# Editing a minibinder against a Paenibacillus glycosyl transferase domain

The surface this binder covers is a patch of helices and neighbouring loops, with exposed hydrophobic side chains among polar and charged ones. It belongs to the target, a glycosyl transferase family 28 C-terminal domain-containing protein from Paenibacillus. All structures and binding effects described here are computed, not measured.

Target sequence: MILITVGTQRFQFNRLLRSVDQLVEEGVLTDSVIAQIGYSDYKPRQYTYADFYKLEEMDQLTRACDVCITHGGIGSILNALKYNKKVIVMPRRRSLGEHVDDHQAEISTAFGEKGYIQVAEDVDQLRLLLTEIDHLHFNAYIQEESNLLHAIKAYLQTLG

Starting binder, 84 residues: MSLFLELLDIRIEVFNKMDAFNLEEDFDKVQEIIEEVLNEVGENKSVKEVLEEVLKKVKKKVKKGELSKKAEKIVKEMLEEIKN

The two are predicted to dock like this:
């Protein structure tokens, strides 16, 4: 099962939802697709969706998915990574009216550089990643509170 | 290292703490506040200065009943851990 999430903020993300419909129509996506579309005006034609899921339902869908495709909200990424899911991010872009800033793109770049996620800028990149998904490597995410803070403090000390 | 990247590791730790206490809704609201502060402050501000502004906004929402006191304590703890 493929899970699609676009977040809960009052922003459209029709570009991702249309891209997924296109890939289903092309036969690239043959597994079941379930989407949370938020406030998006575009209504998927080829897959199951709801505007929002309750937190418990979203958690169950996240645990059940093989791949999560999301908008680049830090919460959506981390919720999938805590279950060690394969995560692809299509980040929202300010220039496309999808958000007030490009912080989702910056978050996506950082998580991608850590090897935790793959980033798709458009439908062509999404197609490529989904076609090769079984051969892509994703680093395991480990939730260790103290190690992360220690790394930050150690790095800041090297700056003098 | 950019202010955004320095904050990313702290935002991840906030997630881990809030997830342990089942505060997922509060996590999203705190992240929105961090984003607002990042858009309001210049790149010359420190992580500490950003978290101080975040804490001010968090306290206001707690007073209004829009965030839990546990979420406020987590943000305050992060600020105290950064102070060296």
């Amino acid at each position: 099962m493929i899970l699609i999430t676009v977040g809960t903020q009052r922003f459209q993300f029709n570009r991702l939802l249309r891209s997924v419909d296109q890939l289903v129509e092309e036969g690239v996506l043959t597994d079941s697709v379930i989407a949370q579309i938020g406030y998006s005006d575009y209504k998927p034609r080829q897959y199951t969706y709801a505007d929002f899921y309750k937190l418990e339902e979203m958690d169950q869908l996240t645990r059940a998915c093989d791949v999560c495709i999301t908008h680049g909200g830090i919460g959506s990424i981390l919720n999938a990574l805590k279950y060690n899911k394969k995560v692809i991010v299509m980040p929202r872009r300010r220039s496309l009216g999808e958000h007030v800033d490009d912080h989702q793109a910056e978050i996506s770049t950082a998580f991608g550089e850590k090897g935790y996620i793959q980033v798709a800028e458009d439908v062509d990149q999404l197609r490529l990643l989904l076609t090769e998904i079984d051969h892509l490597h994703f680093n395991a995410y480990i939730q260790e509170e103290s190690n992360l803070l220690h790394a930050i403090k150690a790095y800041l000390q090297t700056l003098g | 290292m950019s202010l955004f990247l320095e904050l990313l590791d702290i935002r991840i730790e906030v997630f881990n703490k809030m997830d342990a206490f089942n505060l997922e809704e509060d996590f999203d609201k705190v992240q929105e506040i961090i984003e607002e502060v990042l858009n309001e402050v210049g790149e010359n501000k420190s992580v500490k200065e950003v978290l101080e502004e975040v804490l001010k906004k968090v306290k206001k929402k707690v007073k209004k009943g829009e965030l839990s006191k546990k979420a406020e304590k987590i943000v305050k703890e992060m600020l105290e851990e950064i102070k060296n």

At the start, the binder's first helix lies across target Ile107, Phe111, Leu78 and Leu148, while its second reaches Ile74 and His103. Each variant is made from, and compared with, the best design so far, called the parent.

1. It is through Asp9Leu+Asn16Tyr+Glu25Ile that the binder is modified, and its predicted affinity falls sharply. In the parent, binder Asp9 forms a salt bridge with target Lys114, Asn16 hydrogen-bonds to target Tyr141 and Gln143, and Glu25 grazes target Leu55. The variant cannot be placed reliably, so its contacts are unknown. Losing the polar pairings may matter, but no single edit can be blamed.

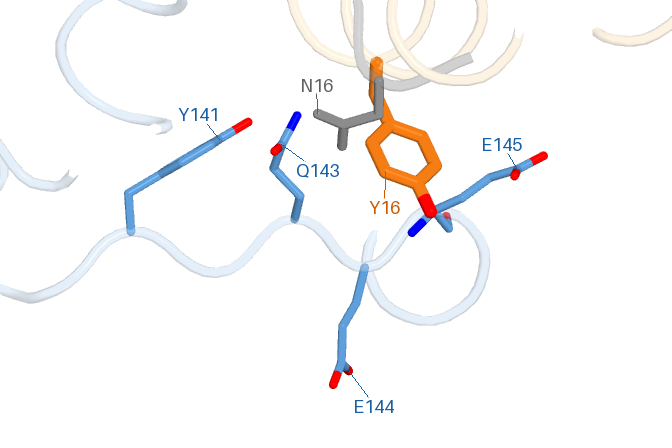
Asn16Tyr, laid onto the parent's pose near target Tyr141, Gln143, Glu144 and Glu145, with the old side chain gray, the new one orange and target residues blue. Only one of the repeated predictions is pictured each time, with dashes for its possible hydrogen bonds; the description keeps to bonds found in a majority of the models.

2. With Ile10Met in place, predicted binding falls. Binder Ile10, on the first helix, only brushes target Ile152; methionine keeps no stable contact, and the binder shifts. So light a contact hardly explains the result, though the stiffer, branched isoleucine may help seat the helix.

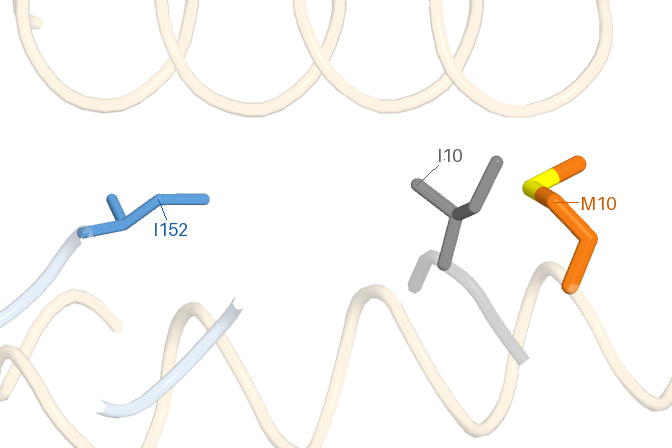
Ile10Met beside target Ile152.

3. Modelled binding with Gln31Trp worsens greatly. Binder Gln31, on the second helix, rests against target Ile74, whereas the variant has no dependable placement. Ile74 might seem a natural partner for a hydrophobic ring, but there may be too little room for one.

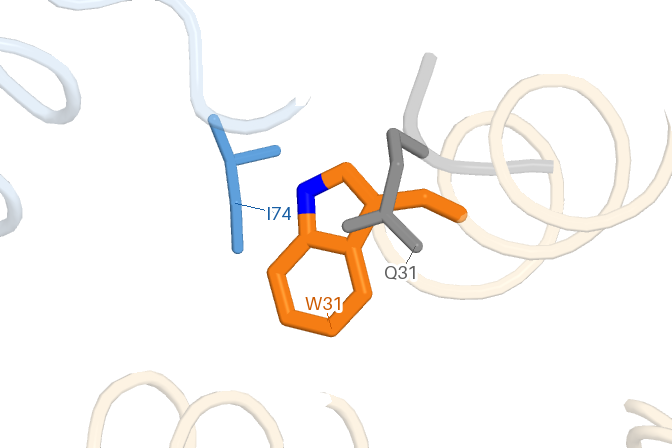
Gln31Trp beside target Ile74.

4. When Leu8Ser+Asp9Ile+Arg11Phe is introduced, the predicted complex is much weaker. Binder Leu8 packs against target Phe111, while the small, polar serine only skims target Ile74 and Ile107. The binder moves: Ile9 meets target Lys153 and Leu156 in place of the Lys114 salt bridge, and Phe11 keeps arginine's contact with Ile74. Binder Ile12 also leaves Phe111. New contacts form elsewhere, but apparently do not make up for uncovering that ring.

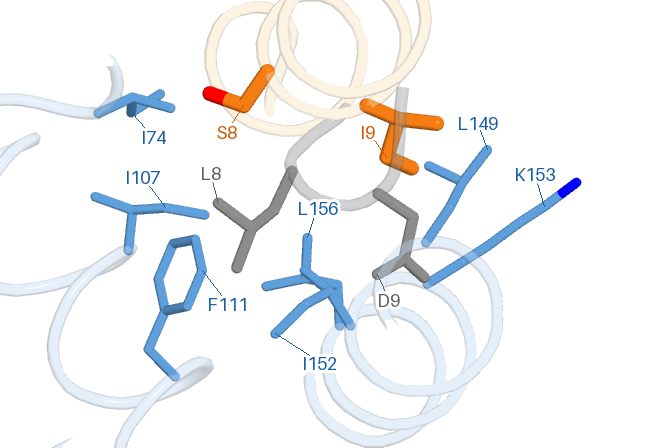
Asp9Ile and Leu8Ser among target Ile74, Ile107, Phe111, Leu149, Ile152, Lys153 and Leu156.

5. Under Phe4Ile+Glu24Gln+Lys83Met, predicted affinity goes up. Binder Ile4 covers the same target residues as phenylalanine, His103, Glu106 and Ile107, so an aromatic ring seems unnecessary. The neutral Gln24 settles against target Leu55, which glutamate only grazed, and position 83 makes no lasting contact either way. Binder Ser2 gains a hydrogen bond to target Glu106, although the second helix gives up some packing. Credit cannot be divided, and all three edits enter the parent.

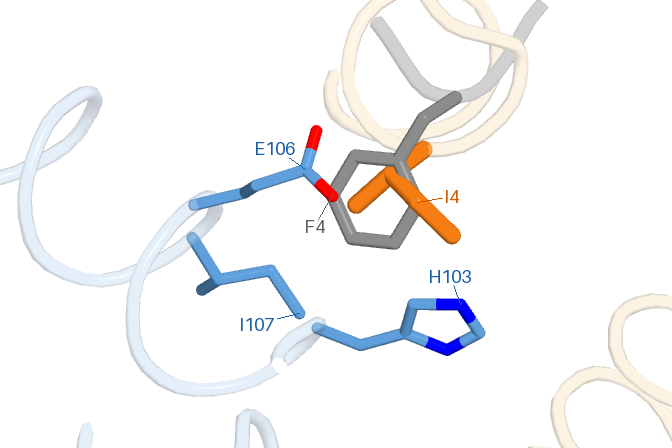
Phe4Ile against target His103, Glu106 and Ile107.

6. It is through Arg11Gln that the binder is modified, and its computed affinity rises. Both side chains lie against target Ile74, and a shorter, uncharged one plausibly suits this hydrophobic neighbour better. The binder repositions, restoring the packing of its Phe27 on Ile74 and Leu38 on target His103, and bringing its Glu32 against target Gln9. The salt bridge to target Lys114 and hydrogen bond to target Tyr141 disappear, so neither looks essential. The edit is kept.

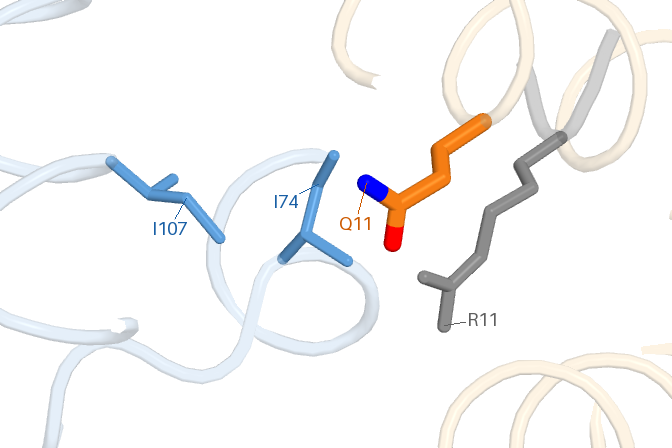
Arg11Gln near target Ile74 and Ile107.

7. With Lys17Arg+Leu38Ile in place, predicted binding rises. Binder Lys17 packs against target Leu149 and Ile152, whereas arginine just reaches Leu149; Ile38 stays on target His103. These contacts do not explain the gain. It may come from elsewhere on the first helix, where binder Glu6 now packs against and hydrogen-bonds to target Tyr155, and Asp9 meets target Leu148. Both edits are carried forward.

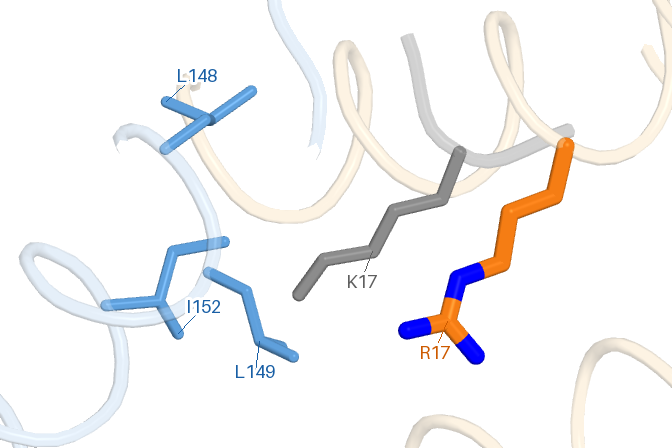
Lys17Arg near target Leu148, Leu149 and Ile152.

8. Predicted binding with Glu6Trp+Asn16Gln worsens markedly. Binder Trp6 still lies against target Tyr155, but without glutamate's hydrogen bond. Gln16, one carbon longer than asparagine, loses the hydrogen bond to target Gln143 and only brushes that region. Binder Glu13 also leaves target Ile152. Either lost bond could contribute.

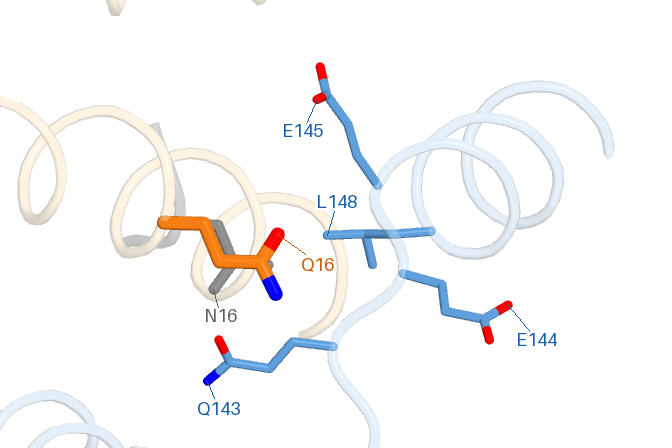
Asn16Gln near target Gln143, Glu144, Glu145 and Leu148.

9. When Asn16Lys+Phe27Val is introduced, the modelled complex is far weaker. Binder Lys16 hydrogen-bonds to the backbone of target Glu144 instead of to Gln143. On the second helix, Phe27 covers target Ile74 and Gly75, while valine scarcely reaches Gly75. Glycine leaves room that a large ring can fill, so reduced packing may add to the cost of changing position 16. Binder Ile12 also loses target Leu78.

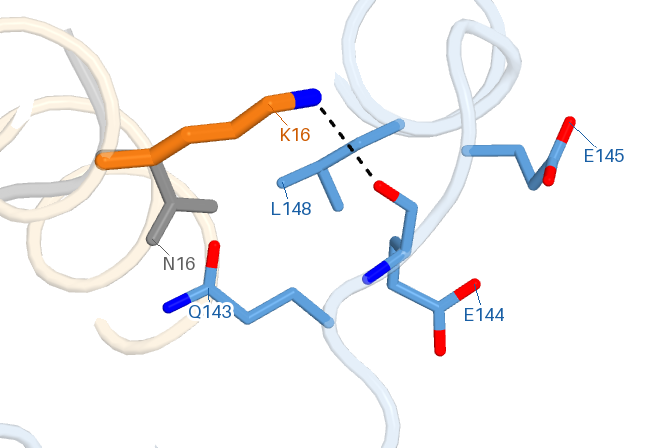
Asn16Lys near target Gln143, Glu144, Glu145 and Leu148.

10. Under Leu5Met+Glu32Arg, expected affinity goes down steeply. Binder Met5 extends leucine's contact with target Glu106 to Ile107 and Ala110, and Arg32 adds a hydrogen bond to target Thr8 while staying on Gln9. However, binder Glu6 leaves target Tyr155 and Leu8 leaves target Phe111. The local gains seem to come at the expense of the first helix's wider fit.

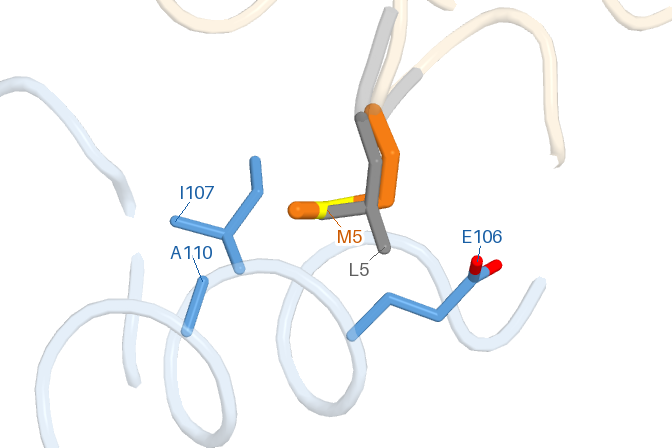
Leu5Met against target Glu106, Ile107 and Ala110.

11. It is through Ile4Ala+Gln11Lys+Ile82Asp that the binder is modified, and its predicted affinity drops heavily. Binder Ala4 keeps target His103 but no longer reaches Glu106 or Ile107. Lys11 returns a positive charge beside target Ile74. On the fourth helix, Ile82 packs against target Ile152 and Leu156, and the charged aspartate holds neither. The Tyr155 hydrogen bond goes too. Each edit is a plausible cause.

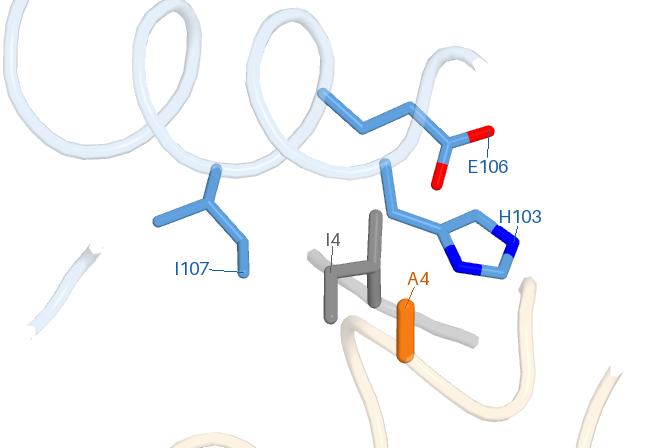
Ile4Ala near target His103, Glu106 and Ile107.

12. With Glu13Asp+Glu81Met in place, computed binding falls. Binder Glu13 lies against target Ile152, while the shorter aspartate hydrogen-bonds to target Ser146. Met81 packs against target Leu149 and Ile152, where glutamate only grazed Leu149 and Lys153. Both changes look reasonable locally, but binder Glu6 loses target Tyr155 and Asp9 loses target Leu148, which may outweigh them.

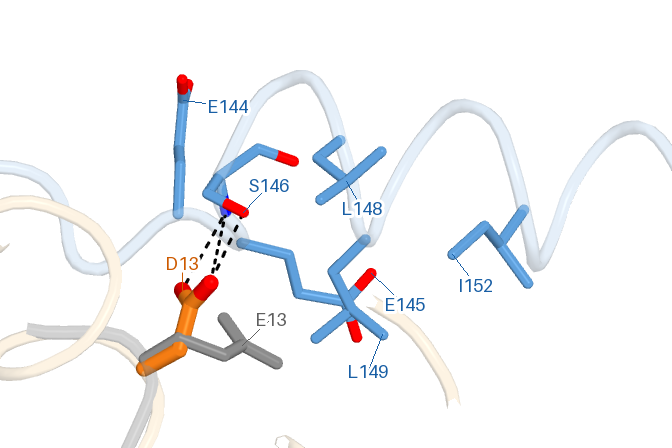
Glu13Asp near target Glu144, Glu145, Ser146, Leu148, Leu149 and Ile152.

13. Predicted binding with Glu6Tyr+Gln31Phe worsens by a wide margin. Binder Tyr6 makes only glancing contact with target Tyr155, without the hydrogen bond. Phe31 adds target Ile107 to the Ile74 contact, yet binder Val47, on the third helix, leaves target Leu156 and Leu159. Together with Gln31Trp, this suggests that a ring at 31 disturbs the overall fit, although the edit at 6 may share the blame.

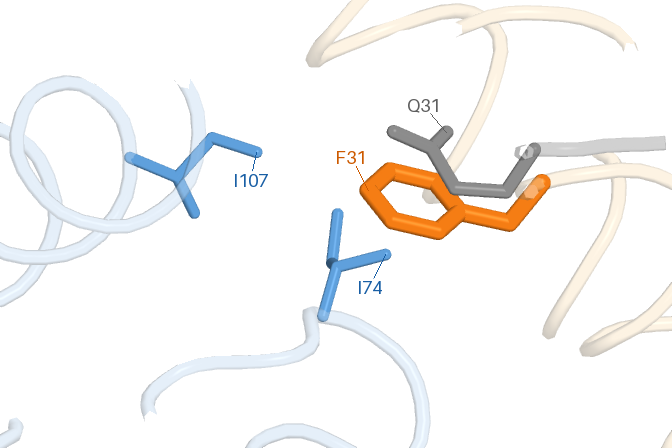
Gln31Phe beside target Ile74 and Ile107.

14. When Asn16Thr is introduced, the predicted complex is weaker. Binder Asn16 packs against and hydrogen-bonds to target Gln143, while threonine holds no lasting contact. Binder Glu13 gains target Leu148 and Phe15 gains target Gly75, evidently without compensating. This isolated edit, alongside the earlier replacements, suggests that asparagine's length and amide together suit the site.

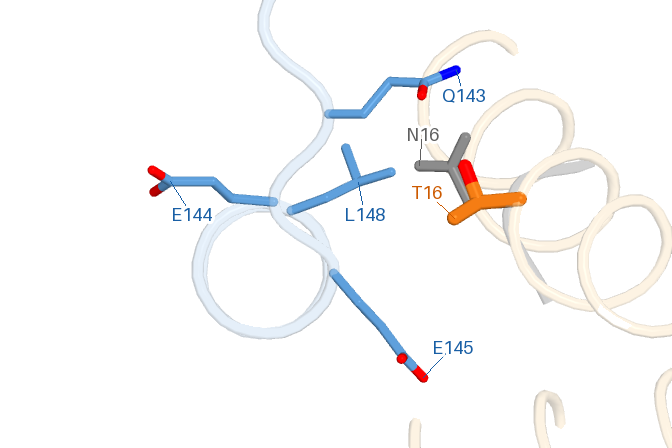
Asn16Thr near target Gln143, Glu144, Glu145 and Leu148.

15. Under Asp9Glu+Glu35Arg+Lys48Arg, modelled affinity goes down. Binder Glu9 keeps target Leu148 and Ile152 and recovers the salt bridge to target Lys114. Arg35 replaces a like-charge approach to target Asp101 with a salt bridge, while Arg48 loses lysine's faint contact with target Leu156. The improved charge pairing does not account for the decline; binder Glu6 losing its bond to target Tyr155, and Glu32 leaving target Gln9, might.

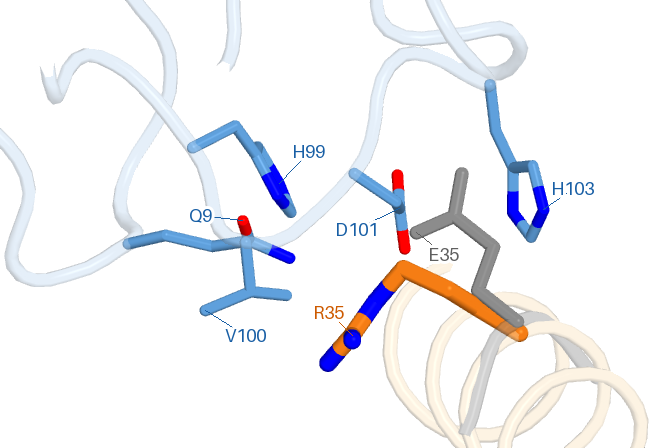
Glu35Arg among target Gln9, His99, Val100, Asp101 and His103.

The best design is the parent established by variant 7, carrying Phe4Ile+Arg11Gln+Lys17Arg+Glu24Gln+Leu38Ile+Lys83Met. It is predicted to bind far better than the starting binder, with a confidently modelled interface.

Final binder: MSLILELLDIQIEVFNRMDAFNLQEDFDKVQEIIEEVINEVGENKSVKEVLEEVLKKVKKKVKKGELSKKAEKIVKEMLEEIMN

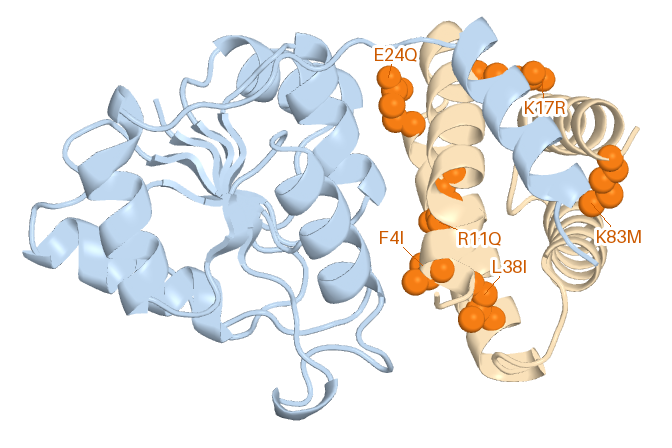
The whole final complex, with the target pale blue, the binder pale orange and side chains that differ from the start as orange spheres.

## What this target wants from a binder

The predictions favor hydrophobic side chains along the binder's first helix: Ile4 on target Ile107, Leu8 and Ile12 on Phe111, and Ile12 and Phe15 on Leu78. Binder Phe27 covers target Ile74 and Gly75, while Ile10, Val47 and Ile82 meet the target helix bearing Ile152 and Leu156.

Among polar residues, they favor neutral glutamine at binder positions 11 and 31 beside target Ile74, asparagine at 16 for target Gln143, and glutamate at 6 for target Tyr155. Single edits support the choices at 10, 11, 16 and 31; the rest rely on grouped edits or contacts alone.

They disfavor aromatic rings at 6 and 31, small side chains at 4, 8 and 27, and charge at 11 or 82. A new salt bridge or extra packing is not enough in these predictions when established contacts elsewhere are lost with it.